Mutating an antibody Fv against single-stranded DNA-binding protein

The target is single-stranded DNA-binding protein from Pseudomonadota: MGLNKFLFTGNLTRDAEIASTTGDRARALIRLAVNDVWTDEQGQRHERANFFNITVWGSDAENAAKYLGKGSLIFVEGRLASTEWEKDGEKRYGTDLVATQIQYVDTKKPGSDNA

The starting Fv, with heavy (HC) and light (LC) chains each numbered sequentially, is: VH: QVQLQQSDAELVKPGASVKISCKASGYPFTGFQMHWAKQKPEQGLEWIGYIDPKDGNTKYNEKFKGKATLTADKSSSTAYMQLNSLTSEDSAVYFCKRGILIHWGQGTTLTVSS VL: DIQMTQSPASLSVSVGETVTITCRASENIYGLLAWYQQKQGKSPQLLVYAASNLYDGVPSRFSGSGSGTQYSLKINSLQSEDFGSYYCQHYSFSSLTFGGGTRLEIK

Here is the predicted structure of the unmutated complex.
């Protein structure tokens, strides 16, 4: 069987939010900043932020929306899922990042930007 | 603010048992695992294990299986570590720690002396 | 089981010097490594997480680097408040593992 896993440690760039899904279970979106840091051959440090949209399902989604505001630090494991849809008669392809485990490392209350 | 308040220092005899408490406040107690670590004088830190207060699930460092028992009481937001069959090798400072990073209790000194 | 080997065990240095502390993991830990500072009689304080990310409020003279099995904490231009003990910590969803520590003393 193939290996399909991502591991991120990073900060939410906005409050976690319940997606407007009409399905049978809760879905939340987490927008996570994950920093790459490396040193070049001359010893100079470089830094680049990567931004990812992570989908969370079920009770984890409800908890995320309740507890994870902008700036919250989390450790997340998940899987990549390929997606396909149609627009104007043409197939479109994408990739969803789906959380399978989340540990809250440090939380900031949603809706409290004055923190 | 997150606070982890541990019980007072203990002086006990070899062969006894002790139960160290860690009272949590300032955050949702069941939302984080509670970890425990041992620090002997002049030595480093050793991870003992964790308890997940949500469901009571535990995991132990193999070295501490049979030595340590972790429990949690949701109603009082308190985690406990019991140490059994104490020897002088168990003399150390013990810390509770919320989750994988950042927050630590103040430490509890255990002295096992005859 | 993952084992963390931290070196050196101690250093005696002067204010203004640059220090590097290293941790070697027994297997690839994918950057899941933190660094802590511990003052005598106090609890450890987080400096770095995920190998290279500086925790909020930590001075920029601290930096972490590394990948695979080799990781380092660098302290540029030491200040008097930087003396104390330093620990690396591997973290995962199932366990934590600490390095043996480094005592940083004023010369």
């Amino acid at each position: 069987m193939g290996l399909n896993k991502f591991l991120f440690t990073g900060n939410l760039t906005r409050d976690a939010e319940i997606a407007s899904t009409t399905g049978d279970r809760a879905r939340a979106l987490i927008r996570l900043a994950v920093n790459d840091v490396w040193t070049d051959e001359q010893g100079q440090r470089h830094e680049r932020a990567n931004f990812f949209n992570i989908t969370v399902w079920g009770s984890d989604a409800e908890n995320a929306a309740k507890y994870l505001g902008k700036g919250s630090l989390i450790f997340v494991e998940g899987r990549l899922a390929s997606t396909e849809w149609e627009k104007d008669g043409e197939k479109r392809y994408g990739t969803d990042l789906v959380a399978t485990q989340i540990q809250y490392v440090d939380t900031k209350k949603p809706g409290s930007d004055n923190a | 603010q997150v606070q982890l308040q541990q019980s007072d220092a203990e002086l006990v005899k070899p062969g006894a048992s002790v139960k160290i408490s860690c009272k949590a406040s300032g955050y949702p107690f069941t939302g984080f695992q509670m970890h425990w670590a041992k620090q002997k004088p002049e030595q480093g830190l050793e991870w003992i294990g964790y308890i997940d207060p949500k469901d009571g699930n535990t995991k132990y460092n193999e070295k501490f299986k049979g030595k340590a028992t972790l429990t949690a009481d949701k109603s009082s937001s308190t985690a406990y570590m019991q140490l059994n069959s104490l020897t002088s090798e168990d003399s150390a400072v013990y810390f509770c720690k919320r989750g994988i990073l950042i927050h630590w209790g103040q430490g509890t000194t255990l002295t096992v002396s005859s | 089981d993952i084992q963390m080997t931290q070196s050196p065990a101690s250093l005696s240095v002067s204010v203004g010097e640059t220090v590097t502390i290293t941790c070697r993991a027994s297997e690839n830990i994918y950057g899941l490594l933190a660094w802590y500072q511990q003052k005598q009689g106090k609890s450890p304080q987080l400096l770095v997480y995920a190998a290279s990310n500086l925790y909020d409020g930590v001075p920029s003279r601290f930096s972490g680097s590394g990948s695979g099995t080799q990781y380092s904490l660098k302290i540029n231009s030491l200040q008097s408040e930087d003396f104390g003990s330093y620990y690396c910590q591997h973290y995962s969803f199932s366990s934590l593992t600490f390095g043996g520590g480094t005592r940083l003393e004023i010369k």

All structures and binding effects here are predictions from computer-built interfaces, not measurements.

Could HC D52N with HC G99S strengthen binding, given that neither original residue holds a steady target contact? Yes, predicted binding improves, and this design becomes the baseline on which further mutations are made. HC Asn52 remains out of contact, while HC Ser99 grazes target Tyr104 and Val105. Serine may steady the CDR-H3 loop, but such light contact explains little, and neither mutation can be credited alone.

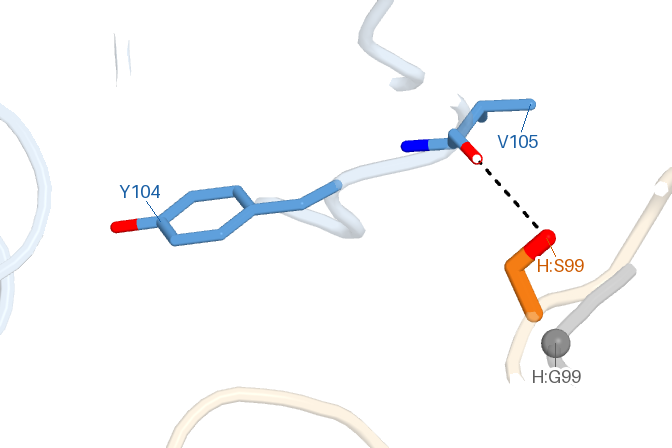
HC G99S beside target Tyr104 and Val105, with the old side chain gray, the new one orange and target residues blue. Here and below, any dashes link polar atoms that lie close in one sampled model; a bond that most other predictions lack is treated as absent in the text.

HC Gly31 in CDR-H1 only brushes target Tyr104. Is binding increased, decreased or unchanged by HC G31L? It is predicted to increase, and the mutation joins the baseline. HC Leu31 lies against target Tyr104 and the helix residues Asn63 and Tyr67, and its neighbour HC Phe32 gains contact with target Val105. The hydrophobic side chain probably fills space that glycine leaves empty.

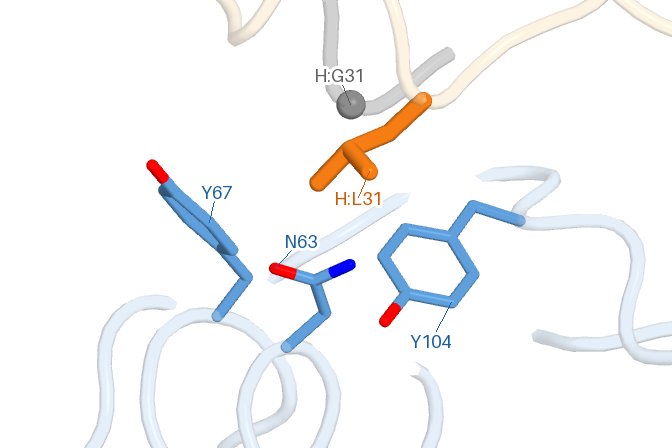
HC G31L with target Asn63, Tyr67 and Tyr104.

HC Pro28 rests on target Tyr67, and LC Tyr55 lightly touches target Asp106. How would you characterise HC P28H with LC Y55Q? Neutral: predicted binding is about the same, and the baseline stays. HC His28 keeps the tyrosine contact, LC Gln55 makes no steady contact, and HC Leu31 loses target Asn63. One ring apparently stands in for another, and the light-chain contact seems to matter little.

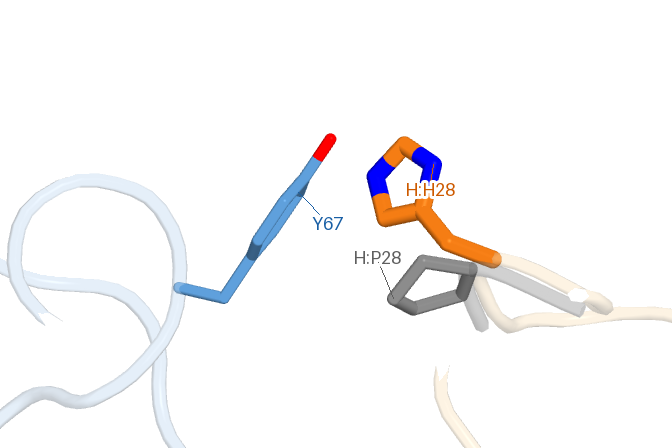
HC P28H next to target Tyr67.

In CDR-H3, HC Ile100 contacts target Phe75 and Val105, and HC Leu101 shares that valine. Could HC I100S with HC L101I boost binding? No, predicted binding stays level, so neither is kept. HC Ile101 still meets the valine, while HC Ser100 exchanges its packing for hydrogen bonds to target Gln103. HC Gln33 also bonds to that glutamine, though the LC Phe93 backbone no longer does. The polar gains may offset the losses.

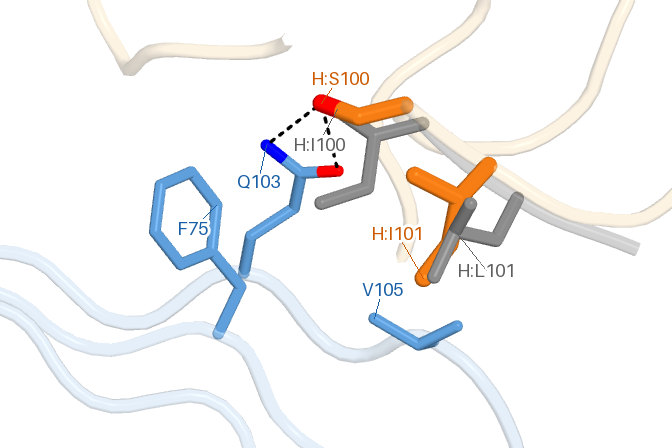
HC I100S and L101I with target Phe75, Gln103 and Val105.

Does HC I100T, replacing the same isoleucine against target Phe75 and Val105, raise binding, lower it or leave it unchanged? It lowers predicted binding and is dropped. HC Thr100 gives up the packing and hydrogen-bonds to target Gln103. Serine makes a similar trade without net penalty, so the difference may lie nearby: here HC Gln33 gains no bond, and HC Arg98 loses its salt bridge to target Asp106.

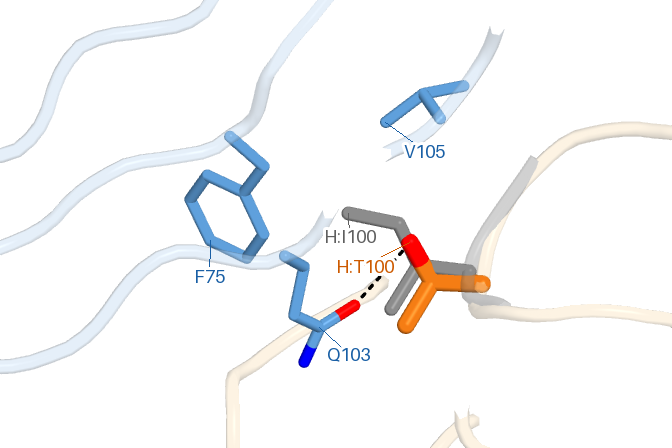
HC I100T with target Phe75, Gln103 and Val105.

HC Leu31 touches target Asn63, Tyr67 and Tyr104, while HC Ile100 covers target Phe75 and Val105. What is the effect of HC L31F with HC I100F? Strongly unfavourable: predicted binding suffers greatly, and the baseline stands. HC Phe31 keeps the same partners, but HC Phe100 trades target Val105 for Gln103. The HC Arg98 salt bridge disappears, as does a hydrogen bond from HC Ser99 to the target Tyr104 backbone. Either ring may be too bulky for a close fit.

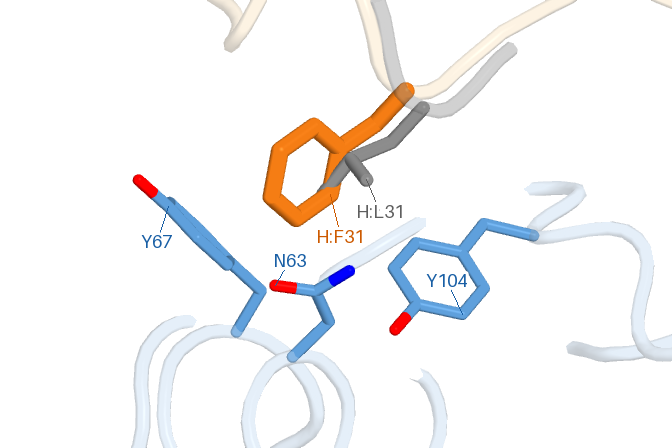
HC L31F with target Asn63, Tyr67 and Tyr104.

HC Ser99 bonds to the target Tyr104 backbone, and framework residue LC Tyr49 lies on target Thr9 and Leu73 while bonding to Asn11. Could HC S99N with LC Y49E improve affinity? No, predicted affinity falls sharply, and both are discarded. HC Asn99 preserves the backbone bond, but LC Glu49 retains only target Thr9, and the HC Arg98 salt bridge is lost. A carboxylate probably replaces an aromatic ring poorly beside leucine, though the asparagine may also contribute.

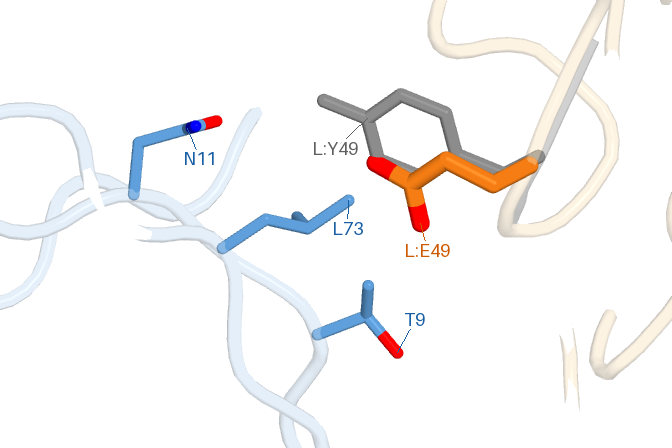
LC Y49E with target Thr9, Asn11 and Leu73.

HC Asp55 in CDR-H2 has no steady target partner, whereas HC Ile100 sits on target Phe75 and Val105. Does binding rise, fall or hold with HC D55N and HC I100K? Predicted binding rises, and both enter the baseline. HC Lys100 keeps the packing and adds a hydrogen bond to target Gln103, plausibly because it combines a long hydrocarbon stem with a polar tip. HC Lys54 gains a salt bridge to target Asp60, perhaps helped by removal of the adjacent negative charge, and LC Ser52 and Gly66 bond to target Arg45. Some other contacts lapse, and either mutation could account for the gain.

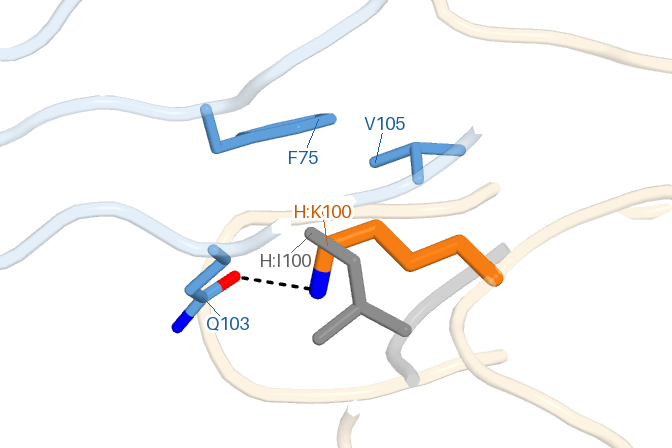
HC I100K with target Phe75, Gln103 and Val105.

LC Ala50 in CDR-L2 just reaches target Arg45. How would you describe the effect of LC A50K? Very unfavourable: modelled binding is much weaker, so alanine stays. LC Lys50 bonds to target Asn11, but HC Lys100 loses its bond to target Gln103, LC Tyr91 leaves target Phe75, and LC Phe93 leaves target Glu77. A long, charged side chain seems to fit here only at the expense of other contacts.

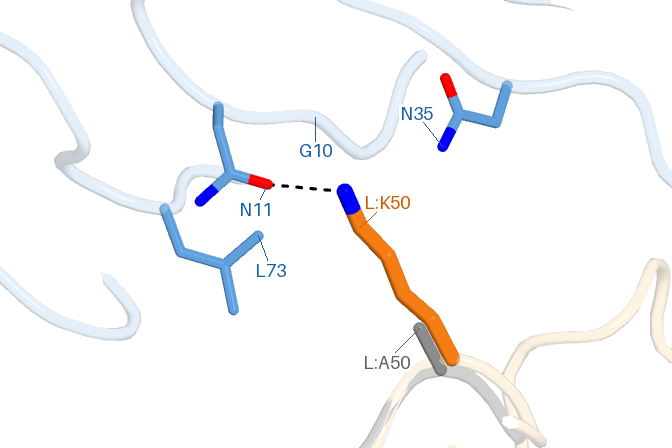
LC A50K with target Gly10, Asn11, Asn35 and Leu73.

HC Lys100 engages target Phe75, Val105 and Gln103, and LC Leu32 rests on target Thr9. Could HC K100V with LC L32I boost binding? No, it is predicted to reduce binding, and the baseline is retained. Both new residues contact target Phe75, but HC Val100 reaches neither of the lysine's other partners. The links to target Asp60 and Arg45 also go, despite gains elsewhere around target Val105 and Asp106. Valine may lack the reach and polar tip that serve lysine.

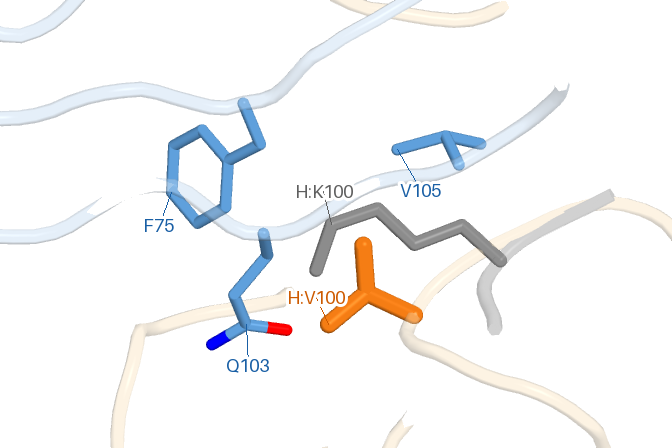
HC K100V with target Phe75, Gln103 and Val105.

Neither HC Thr30 nor LC Gly31 consistently touches the target. Is binding increased, decreased or unchanged by HC T30G with LC G31S? It is essentially unchanged in the prediction, and neither is adopted. HC Gly30 stays out of contact, LC Ser31 skims target Val37, and LC Ser67 loses contacts with target Trp38 and the Thr39 backbone. These peripheral positions appear to tolerate small residues.

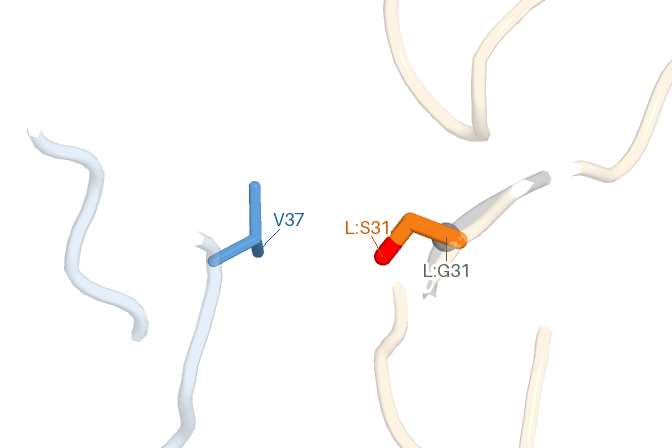
LC G31S near target Val37.

HC Arg98 forms a salt bridge with target Asp106, and HC Ser99 bonds to the target Tyr104 backbone. How would you characterise HC R98Y with HC S99V? Strongly unfavourable: predicted binding is far poorer, and the baseline holds. No reliable arrangement of the complex emerges, so new contacts cannot be read. Tyrosine lacks the positive charge and valine the hydroxyl, which may leave CDR-H3 poorly anchored.

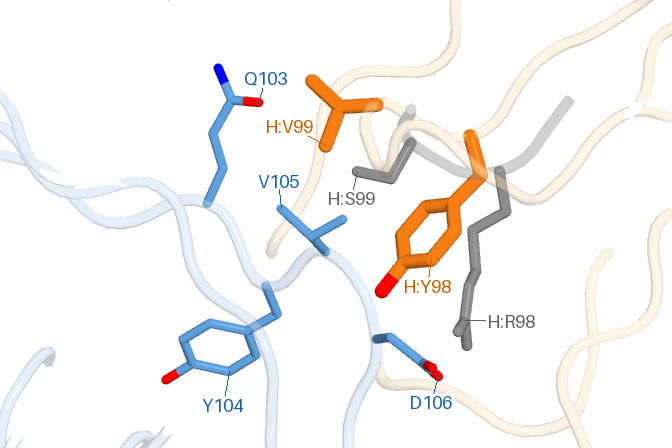
HC R98Y and S99V with target Gln103, Tyr104, Val105 and Asp106.

HC Ile102 leans on target Asp106, while LC Gly31 has no regular partner. Could HC I102A with LC G31S tighten binding? No, binding is expected to stay level, and the baseline is unaltered. HC Ala102 falls out of contact, LC Ser31 again brushes target Val37, and HC Phe32 loses target Val105. The isoleucine's packing therefore looks dispensable.

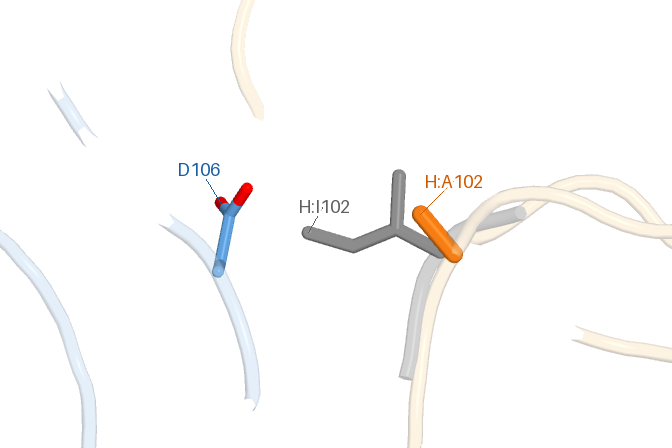
HC I102A near target Asp106.

HC Lys100 spans target Phe75, Val105 and Gln103, and LC Asp56 pairs with target Lys108. Does HC K100D with LC D56S increase binding, decrease it or leave it alone? Predicted binding decreases greatly, and both are rejected. The Fv shifts on the target, HC Asp100 keeps only target Val105, and LC Ser56 has no steady contact. The HC Arg98 salt bridge breaks too. A short acid probably suits this largely hydrophobic patch badly, although the lost light-chain charge pair may share the blame.

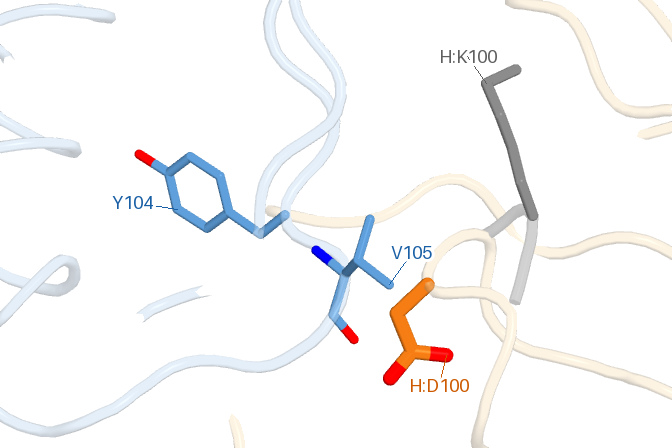
HC K100D with target Tyr104 and Val105, the old binder superimposed on the new pose.

What is the effect of HC S99L with HC I102K, replacing the serine bonded to the target Tyr104 backbone and the isoleucine against target Asp106? Very unfavourable: computed binding deteriorates sharply, so neither is kept. The Fv cannot be placed with confidence, leaving no contacts to explain the result. Leucine may crowd the serine's site and cannot replace its hydroxyl, but the lysine could also disturb the loop.

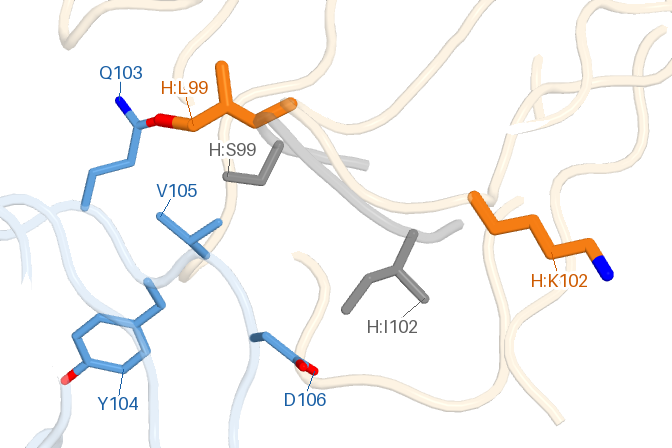
HC S99L and I102K with target Gln103, Tyr104, Val105 and Asp106.

Could LC S94T, at a CDR-L3 position with no steady target contact, boost binding? No, predicted binding stays about level, and serine remains. LC Thr94 is also out of contact, which probably leaves room for its extra methyl group. HC Phe32 loses target Val105 and LC Ser67 loses its bond to the target Thr39 backbone, at no evident cost.

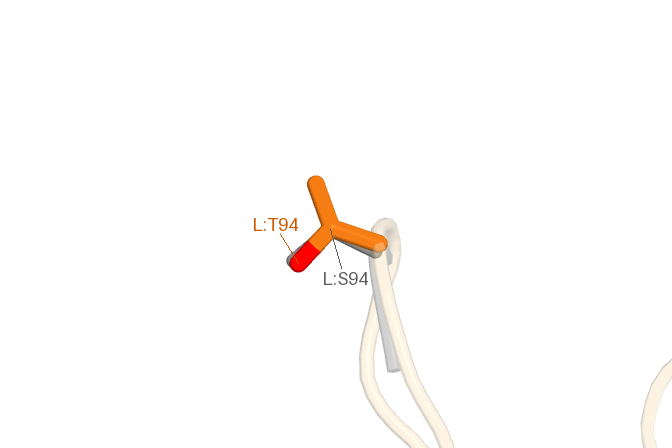
LC S94T, with no target residue near enough to draw.

With HC Ser99 bonded to the target Tyr104 backbone and HC Ile102 against target Asp106, do HC S99G and HC I102V together raise, lower or preserve binding? They lower predicted binding substantially, and the baseline stays. HC Gly99 loses the bond, HC Val102 only grazes the aspartate, and light-chain framework contacts with target Trp38, Thr39 and Arg45 fall away. Since alanine is tolerated at HC position 102, loss of the serine is the likelier cause.

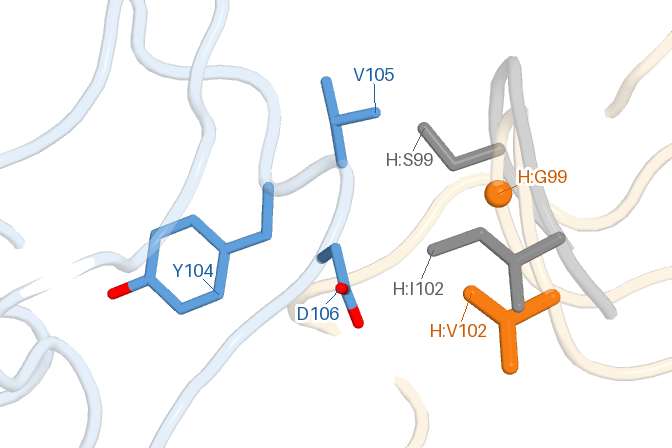
HC S99G and I102V with target Tyr104, Val105 and Asp106.

In CDR-L3, LC Ser92 brushes target Phe75, while LC Phe93 nestles among target Leu7, Phe75, Glu77 and Gln103, its backbone bonding to the glutamine. How would you characterise LC S92L with LC F93D? Strongly unfavourable: predicted binding drops steeply, and both are set aside. LC Leu92 still makes only glancing contact, and LC Asp93 holds none of the ring's partners. LC Ser94 gains a bond to target Gln103 as HC Lys100 loses one. Removing the aromatic packing and placing an acid near target Glu77 probably does most of the damage.

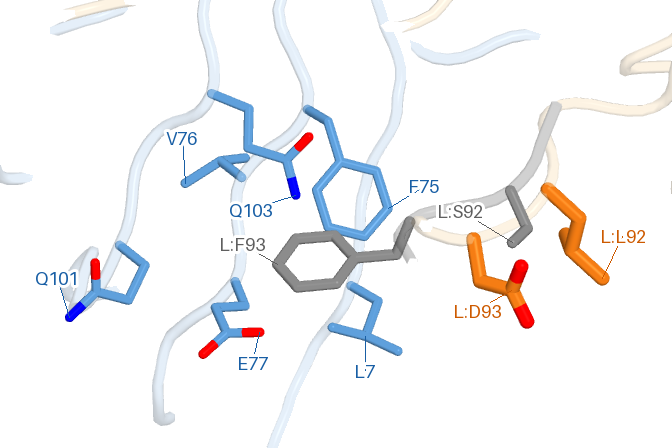
LC S92L and F93D with target Leu7, Phe75, Val76, Glu77, Gln101 and Gln103.

The best design carries HC G31L, D52N, D55N, G99S and I100K with the light chain unchanged. Its interface is confidently modelled, and it is predicted to bind far better than the starting Fv. Its sequence is: VH: QVQLQQSDAELVKPGASVKISCKASGYPFTLFQMHWAKQKPEQGLEWIGYINPKNGNTKYNEKFKGKATLTADKSSSTAYMQLNSLTSEDSAVYFCKRSKLIHWGQGTTLTVSS VL: DIQMTQSPASLSVSVGETVTITCRASENIYGLLAWYQQKQGKSPQLLVYAASNLYDGVPSRFSGSGSGTQYSLKINSLQSEDFGSYYCQHYSFSSLTFGGGTRLEIK

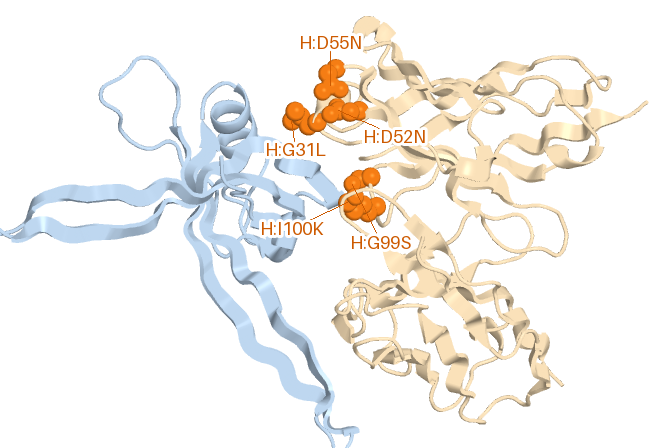
The final complex, with the target pale blue, the binder pale orange and side chains that differ from the start as orange spheres.

The predictions favour a binder that grips the target strand from Gln103 to Asp106 and covers the nearby Phe75. On the heavy chain, that means leucine at 31 against target Tyr67 and Tyr104, the only gain traced to a single mutation. Paired mutations also point to arginine at HC 98 for target Asp106, a small hydrogen-bonding serine at HC 99, and lysine at HC 100 to combine packing with a polar contact. On the light chain, the predictions favour aromatic rings at 49 and 93 and a small residue at 50. There appears to be more freedom at HC 28 and 30 and LC 31, 55 and 94.

The predictions disfavour lysine at LC 50 and threonine at HC 100. With the caution due to paired mutations, they also argue against acids at HC 100, LC 49 or LC 93, phenylalanines at HC 31 and 100 together, and replacing HC Ser99 or breaking the HC Arg98 salt bridge.